The surface that this antibody Fv covers on small ribosomal subunit protein bS6, from Solidesulfovibrio magneticus, is formed by two helical stretches and the loops beside them. It mixes charged, polar and hydrophobic side chains.

The target sequence is: MRKYEALLLLSPELATDNRQEIVENLKGVLERQGTTMLSVDEWGMKDLAYPVQKKTRGHYTRFEFAAPATAIAEFERIVRITDGVMKFITVKLADKYVPEGA

The starting design is: VH: QVQLVQSGAEVKKPGASVKVSCKASGYTFTSLRIHWVRQAPGQGLEWMGYIDPEDGDTKYAQNFQDRVTMTRDTSISTAYMELSRLRSDDTAVYYCARGIAAYKNFAILKYWGQGTTVTVSS VL: DIVMSQSPSSLSASVGDRVTITCKSSQSVYYSDKDENVLAWYQQKPGKSPKLLIYWADIRASGVPDRFSGSGSGTDFTLTISSLQPEDFATYYCQQDVSGVTFGQGTKLEIK

This is the structural model for those sequences.
């Protein structure tokens, strides 16, 4: 198990409930891959330094999680095809994660 | 919780019309398409079309193109399907359904109404 | 219209069995813009609305037990139930949406 973060940039045009549904869907993709979700952090609407898909603002959501490396490829595949995700990045934070109290 | 609640059962004569309602709750009604699917007794599922509640845009299955009208009233979060010139083989359960926000342009029908039985008999 | 043909039309099985249902489309249901097959599976019990099981051919919907899995590509698709439970006796439908929405004719799974 390795520790990761994923930062998702969601369209400013999404209704709040649709954005929440999309985030829950993507969280579920990770969880079905043997992932331990450590946090889901909504950073909220932000002004972008450069336009993305002709938008000058977007909604950031950050996942922090521990997962087998094989889960990352599947997660990224699903994110790429998910409506409303304008941009994303996945970053490895640590090579090994051991759950506290495991 | 997303819910789709449909109007009650209808009994109609051949040649009449029926209008089934589908009241949506638990999400932003205008943001996702409402699909209509019917099922004749003992038969499979048949897609009839969808409406986009934001602008009222519709797409109908070719078999229904000349008899179906789908509308909505955004003030009460309700979609409607009207089928005209009814015949006995229109006897079916009629469902409304909603896709998922992650893939709004595809019929991935996660949320379903309870169904409305329409019986057409002479 | 893309015709969806399911096989078998019915089958009997016992609790604990591995069950396989197939769905064949008259044309490819591959959608290149998403690099995915636009293929879903639904479960329906008598008097109830359909329940989404699988979408994109192999993605399990939330709340669906992991004994359900989907596979296949192009024109040939399979729904598998790895260890049949009493609540799994139902009718199963495949559905495509690459070119208009069409469903298979259904497969009835009965208790043996």
């Amino acid at each position: 198990m390795r520790k990761y973060e994923a930062l998702l940039l969601l369209s400013p045009e999404l209704a709040t409930d649709n954005r929440q549904e999309i985030v829950e869907n993507l969280k579920g993709v990770l969880e079905r891959q043997g992932t331990t979700m450590l946090s889901v952090d909504e950073w909220g609407m932000k002004d972008l330094a450069y336009p993305v898909q002709k938008k000058t603002r977007g909604h950031y959501t950050r996942f922090e999680f521990a997962a087998p490396a094989t889960a990352i490829a599947e997660f990224e595949r699903i994110v790429r095809i998910t409506d409303g995700v304008m941009k994303f990045i996945t970053v490895k934070l640590a090579d090994k994660y051991v759950p506290e109290g495991a | 919780q997303v819910q789709l609640v449909q109007s009650g059962a209808e009994v109609k004569k051949p040649g009449a019309s029926v209008k089934v309602s589908c009241k949506a709750s638990g999400y932003t009604f205008t943001s996702l398409r409402i699909h209509w699917v019917r099922q004749a007794p003992g038969q499979g599922l048949e897609w009839m079309g969808y409406i986009d509640p934001e602008d009222g845009d519709t797409k109908y299955a070719q078999n229904f193109q000349d008899r179906v009208t789908m509308t909505r009233d955004t003030s009460i979060s309700t979609a409607y399907m009207e089928l005209s010139r009814l015949r006995s083989d229109d006897t079916a359960v009629y469902y409304c359904a909603r896709g998922i926000a992650a893939y709004k342009n595809f019929a991935i029908l996660k949320y379903w109404g309870q169904g409305t039985t329409v019986t057409v008999s002479s | 219209d893309i015709v969806m043909s399911q096989s078998p039309s019915s089958l009997s099985a016992s609790v604990g069995d591995r069950v396989t249902i197939t769905c064949k489309s008259s044309q490819s249901v591959y959608y290149s813009d998403k690099d995915e097959n636009v293929l879903a599976w639904y479960q329906q019990k008598p008097g109830k609305s359909p329940k989404l099981l699988i979408y994109w051919a192999d993605i399990r919907a939330s709340g669906v037990p992991d004994r359900f899995s989907g596979s296949g590509s192009g024109t040939d698709f399979t729904l598998t139930i790895s260890s049949l439970q009493p609540e799994d006796f139902a009718t199963y439908y495949c559905q495509q949406d690459v070119s208009g929405v069409t469903f298979g004719q259904g497969t009835k799974l009965e208790i043996k």

Binder residues carry the prefix H: for the heavy chain or L: for the light chain, and target residues carry none. Numbering runs sequentially along each chain and follows no antibody scheme. Every structure, gain, loss and unchanged result described here is computed rather than measured. Each mutant is made from and compared with the parent, the best design up to that point.

What does H:K104->P, in CDR-H3, do to the starting design? The modelled interface improves, and this mutant becomes the parent. The lysine hydrogen-bonds to D83 through its backbone, whereas the proline rests against that residue. Proline has no backbone NH to donate, but its ring restricts the chain, so a better-organized loop may outweigh the lost bond.

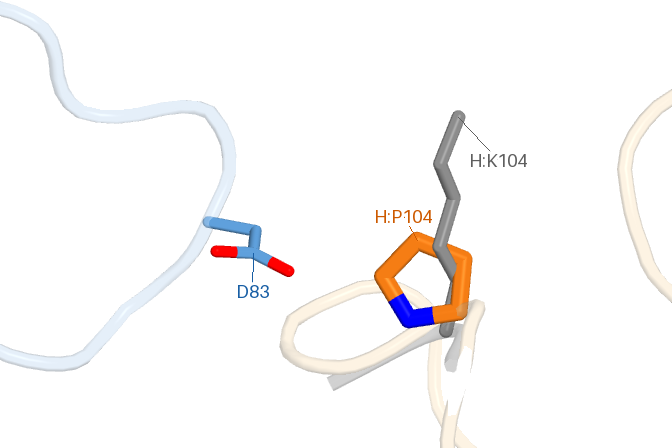
H:K104->P is shown beside D83, with the old side chain in gray, the new one in orange and the target in blue. These views use one predicted model apiece and draw its polar contacts as dashes; the text goes by what most predictions agree on, which may be fewer bonds.

How does H:Y103->F, next door in CDR-H3, fare? It performs about the same in silico, so the parent stays. Both rings lie against I81 and T82, but only tyrosine has the hydroxyl to hydrogen-bond with T82. That bond appears to add little beyond the packing.

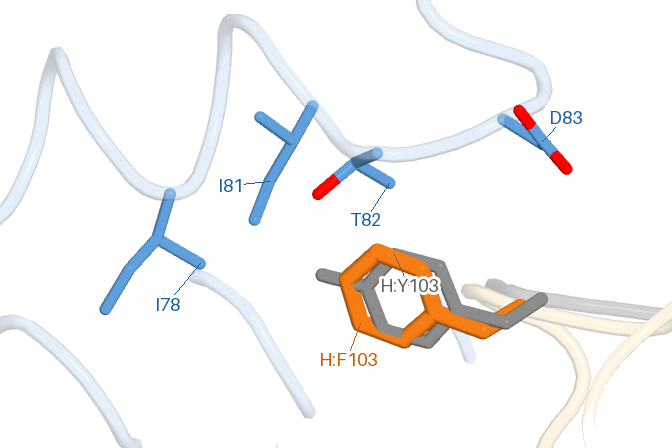
H:Y103->F is shown with target residues I78, I81, T82 and D83.

What follows from H:R98->Y, at the base of CDR-H3? It is predicted to impair binding severely and is discarded. The arginine forms a salt bridge with E21, while the tyrosine cannot be placed with any certainty. A neutral ring cannot replace the positive charge, which is the likely source of the damage.

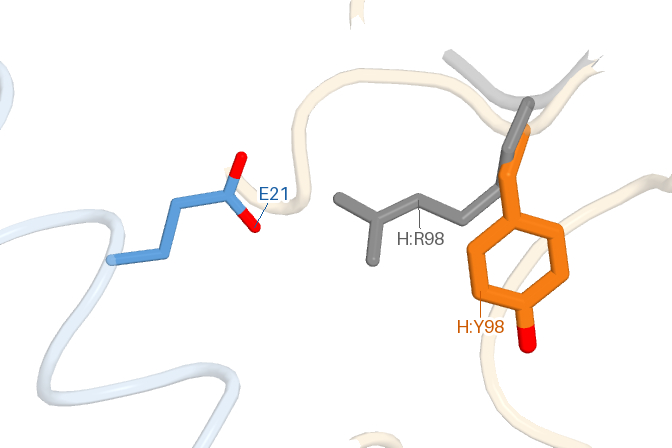
H:R98->Y is shown with target residue E21.

How does the framework mutation L:Y55->R compare with the parent? It underperforms in silico and is dropped. The tyrosine only grazes N25. The arginine hydrogen-bonds to it but also brings a positive charge near R32, and repulsion plausibly cancels the gain. The hydrogen bond from H:Y103 to T82 disappears too, although losing it to phenylalanine costs little.

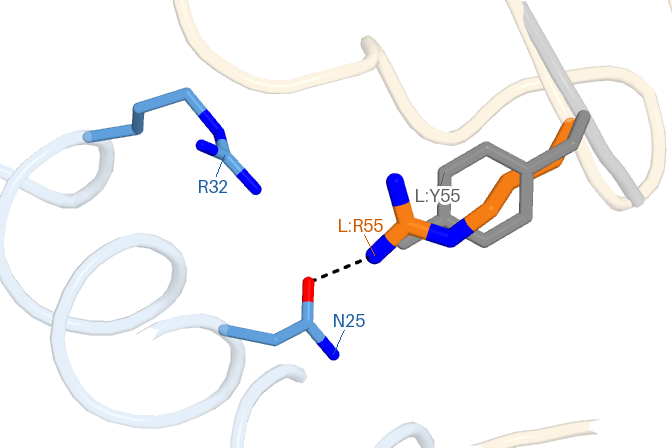
L:Y55->R is shown with target residues N25 and R32.

What is the effect of H:I100->M in CDR-H3? Binding is predicted to improve, and the methionine joins H:P104 in the parent. The isoleucine makes faint contact with E21, and the longer, unbranched methionine brushes both E21 and N25. Its flexibility may give an easier fit, but such light contacts hardly explain the gain. Meanwhile, H:Y103 loses its hydrogen bond to T82.

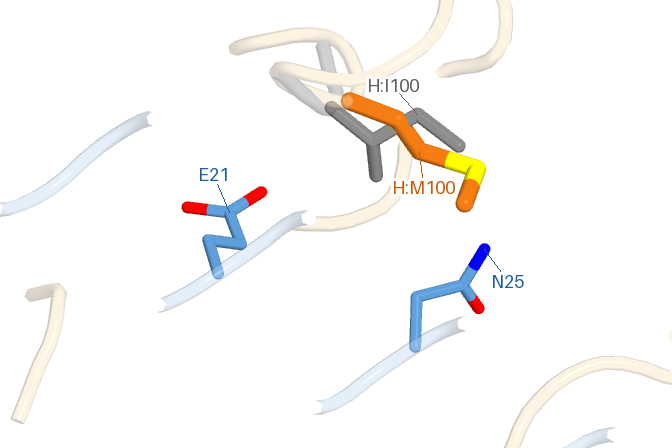
H:I100->M is shown with target residues E21 and N25.

What happens with H:T28->K in CDR-H1? The modelled interface holds about level, and the parent keeps its threonine. That residue hydrogen-bonds to D17 through both backbone and side chain, whereas the lysine leans on A15 instead. The new packing may compensate, or these bonds may be worth little where water can compete for them.

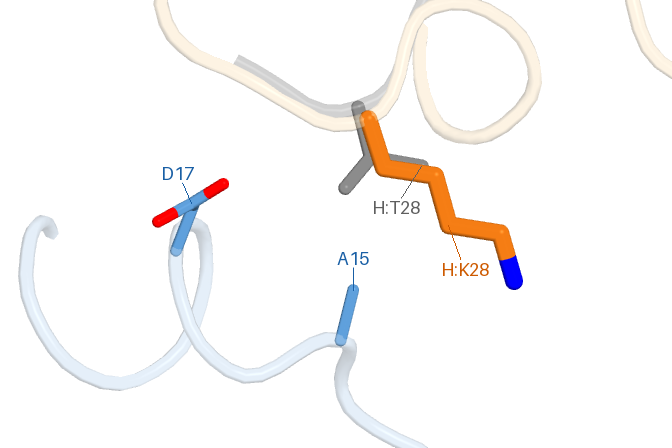
H:T28->K is shown with target residues A15 and D17.

How does H:Y103->F behave now that the parent carries H:M100? Predicted binding is again essentially unchanged, and the mutation is not kept. In this parent the tyrosine sits against I81 alone, while the phenylalanine also reaches T82. The extra contact seems too modest to matter by itself.

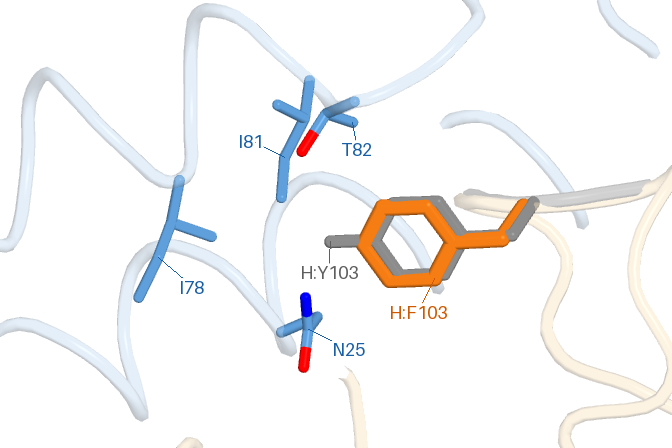
H:Y103->F is shown with target residues N25, I78, I81 and T82.

What about H:Y103->F/L:D33->E, which adds a change in CDR-L1? The pair roughly matches the parent in silico, and neither mutation is retained. The phenylalanine again extends the ring's packing from I81 to T82. Neither aspartate nor the longer glutamate at L:33 keeps a lasting contact with the target, consistent with a neutral exchange.

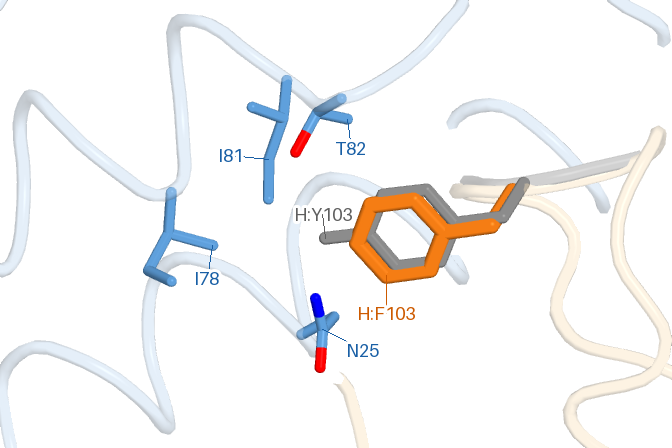
The H:Y103->F mutation of this pair is shown with target residues N25, I78, I81 and T82.

Where does L:I59->V, in CDR-L2, leave the design? It stays about where it is in silico, so the isoleucine remains. Isoleucine nestles against R77 and I78, while valine, one carbon smaller, only skims those residues along with R32 and E74. The site apparently tolerates a slightly looser fit.

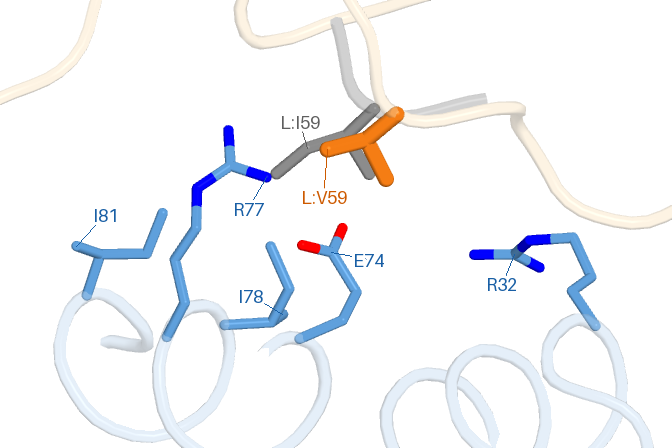
L:I59->V is shown with target residues R32, E74, R77, I78 and I81.

What comes of H:L32->R in CDR-H1? The modelled interface deteriorates, and the parent stands. The leucine just reaches N18, and the arginine lightly touches L14 and N18. Elsewhere, H:Y111 gains packing and a hydrogen bond with E21. These contacts do not account for the decline, though a long, charged side chain may sit poorly in the leucine's place.

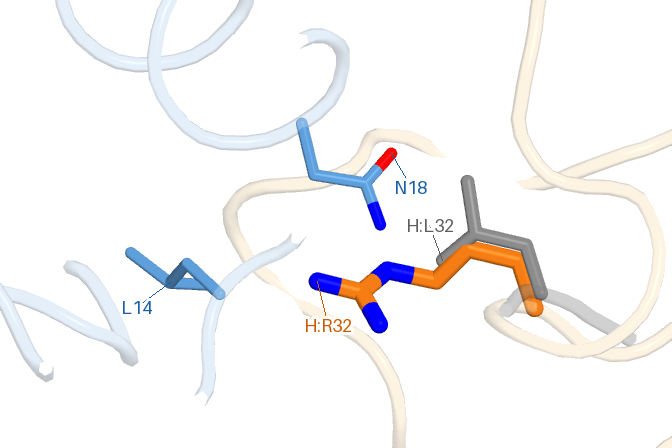
H:L32->R is shown with target residues L14 and N18.

How does H:Y103->F/L:V98->L, spanning CDR-H3 and CDR-L3, turn out? It outperforms the parent in silico, and both mutations are carried forward. The phenylalanine lies against I81 and T82, where the tyrosine meets only I81. Neither valine nor leucine at L:98 engages the target consistently. Because H:Y103->F alone is neutral in the same parent, the leucine seems to contribute, perhaps through packing within the antibody. Whether it would help without the phenylalanine is untested.

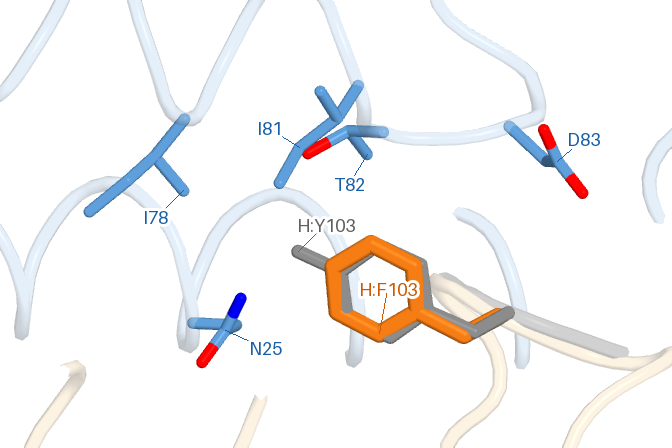
The H:Y103->F mutation of this pair is shown with target residues N25, I78, I81, T82 and D83.

What does L:I59->V do in this new parent? Predicted binding scarcely moves, and the mutation is left behind. The isoleucine's packing against I78 gives way to glancing contacts with E74, R77 and I78. The salt bridge between L:K34 and D83 is also lost, with no evident net cost.

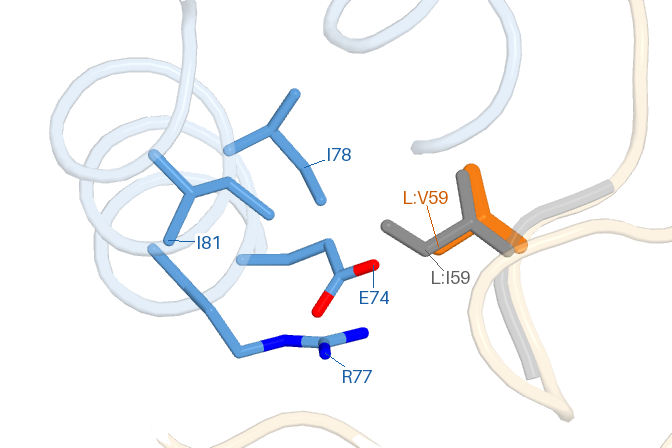
L:I59->V is shown with target residues E74, R77, I78 and I81.

How does the design respond to H:L32->F in CDR-H1? The modelled interface deteriorates sharply, so the leucine stays. Phenylalanine presses against N18, which leucine only brushes, so added contact is no guarantee of improvement. Since arginine also does poorly here, the position may lack room for a larger side chain, or the loop's shape may depend on leucine.

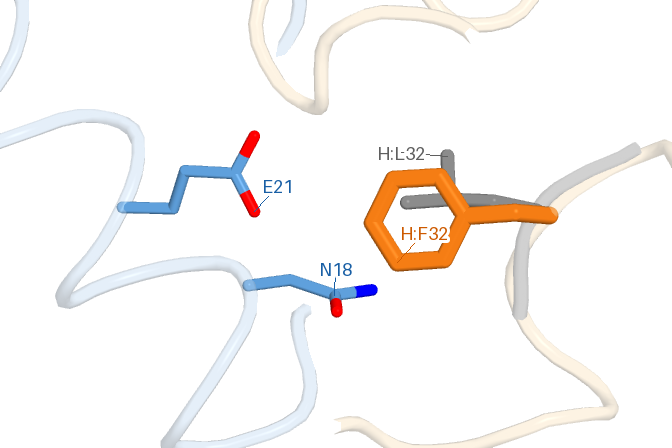
H:L32->F is shown with target residues N18 and E21.

What results from L:S32->E/L:I59->V, in CDR-L1 and CDR-L2? The mutant is about even with the parent in silico and is not adopted. Position L:32 has no persistent target contact as either serine or glutamate, and this time the valine preserves the packing against I78. The salt bridge from L:K34 to D83 again disappears without a clear penalty.

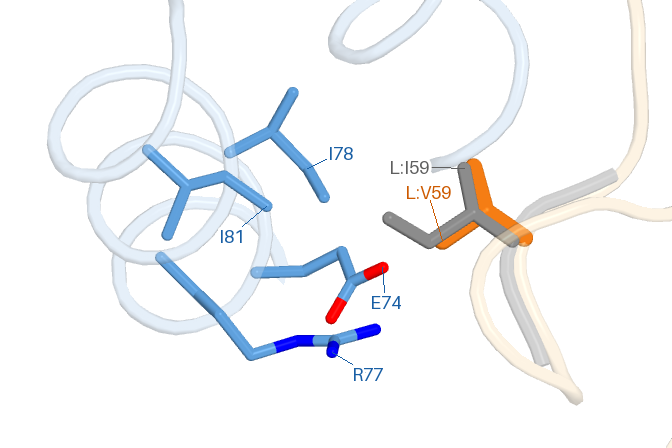
The L:I59->V mutation of this pair is shown with target residues E74, R77, I78 and I81.

How does L:I59->W, in CDR-L2, fare? It is predicted to impair binding greatly and is rejected. Isoleucine rests on I78, whereas tryptophan spreads across V29, R32, E74, R77 and I78. L:K34 loses its salt bridge to D83, and L:D58 no longer lies near the similarly charged E74. Neutral mutants lose that bridge too, so the likelier cause is a bulky ring that crowds the site and shifts the fit.

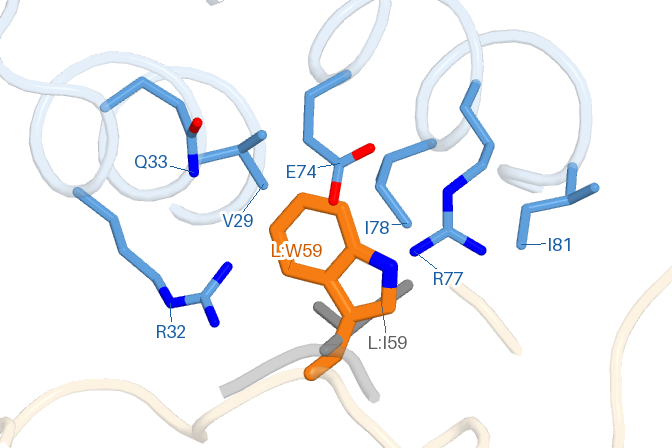
L:I59->W is shown with target residues including V29, R32, E74, R77 and I78.

The best design overall carries H:I100->M/H:Y103->F/H:K104->P/L:V98->L. It far outperforms the starting design in silico, and its interface is predicted with confidence.

Its sequence is: VH: QVQLVQSGAEVKKPGASVKVSCKASGYTFTSLRIHWVRQAPGQGLEWMGYIDPEDGDTKYAQNFQDRVTMTRDTSISTAYMELSRLRSDDTAVYYCARGMAAFPNFAILKYWGQGTTVTVSS VL: DIVMSQSPSSLSASVGDRVTITCKSSQSVYYSDKDENVLAWYQQKPGKSPKLLIYWADIRASGVPDRFSGSGSGTDFTLTISSLQPEDFATYYCQQDLSGVTFGQGTKLEIK

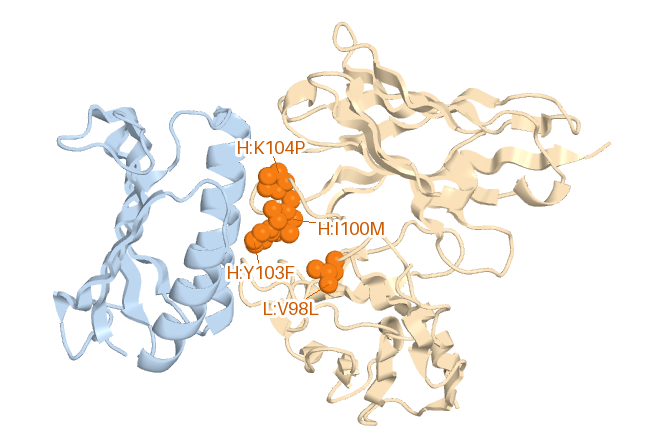
The whole final complex is shown with the target in pale blue, the binder in pale orange and the side chains that differ from the start as orange spheres.

Along the target's earlier helix, the predictions favor arginine at H:98 to pair with E21, alongside a small H:A101 that fits against N18 and E21 and a flexible methionine at H:100. The hydroxyl-bearing H:T28 and H:S31 hydrogen-bond to D17 and N18, although H:28 also accepts lysine. At I81, T82 and D83, the favored arrangement is a backbone hydrogen bond from H:A102, an aromatic ring at H:103 and proline at H:104, with phenylalanine at H:103 best accompanied by leucine at L:98.

In the light chain, L:K34, L:E36 and L:W56 surround I81, the acidic L:E36 and L:D58 pair with R77, and I78 is best met by a compact aliphatic side chain at L:59, either isoleucine or valine. The predictions argue against trading H:R98 for tyrosine, placing arginine at L:55 near the target's R32, enlarging H:L32 to arginine or phenylalanine, and putting tryptophan at L:59. On this surface, they favor matched charge and suitable size over simply touching more of the target.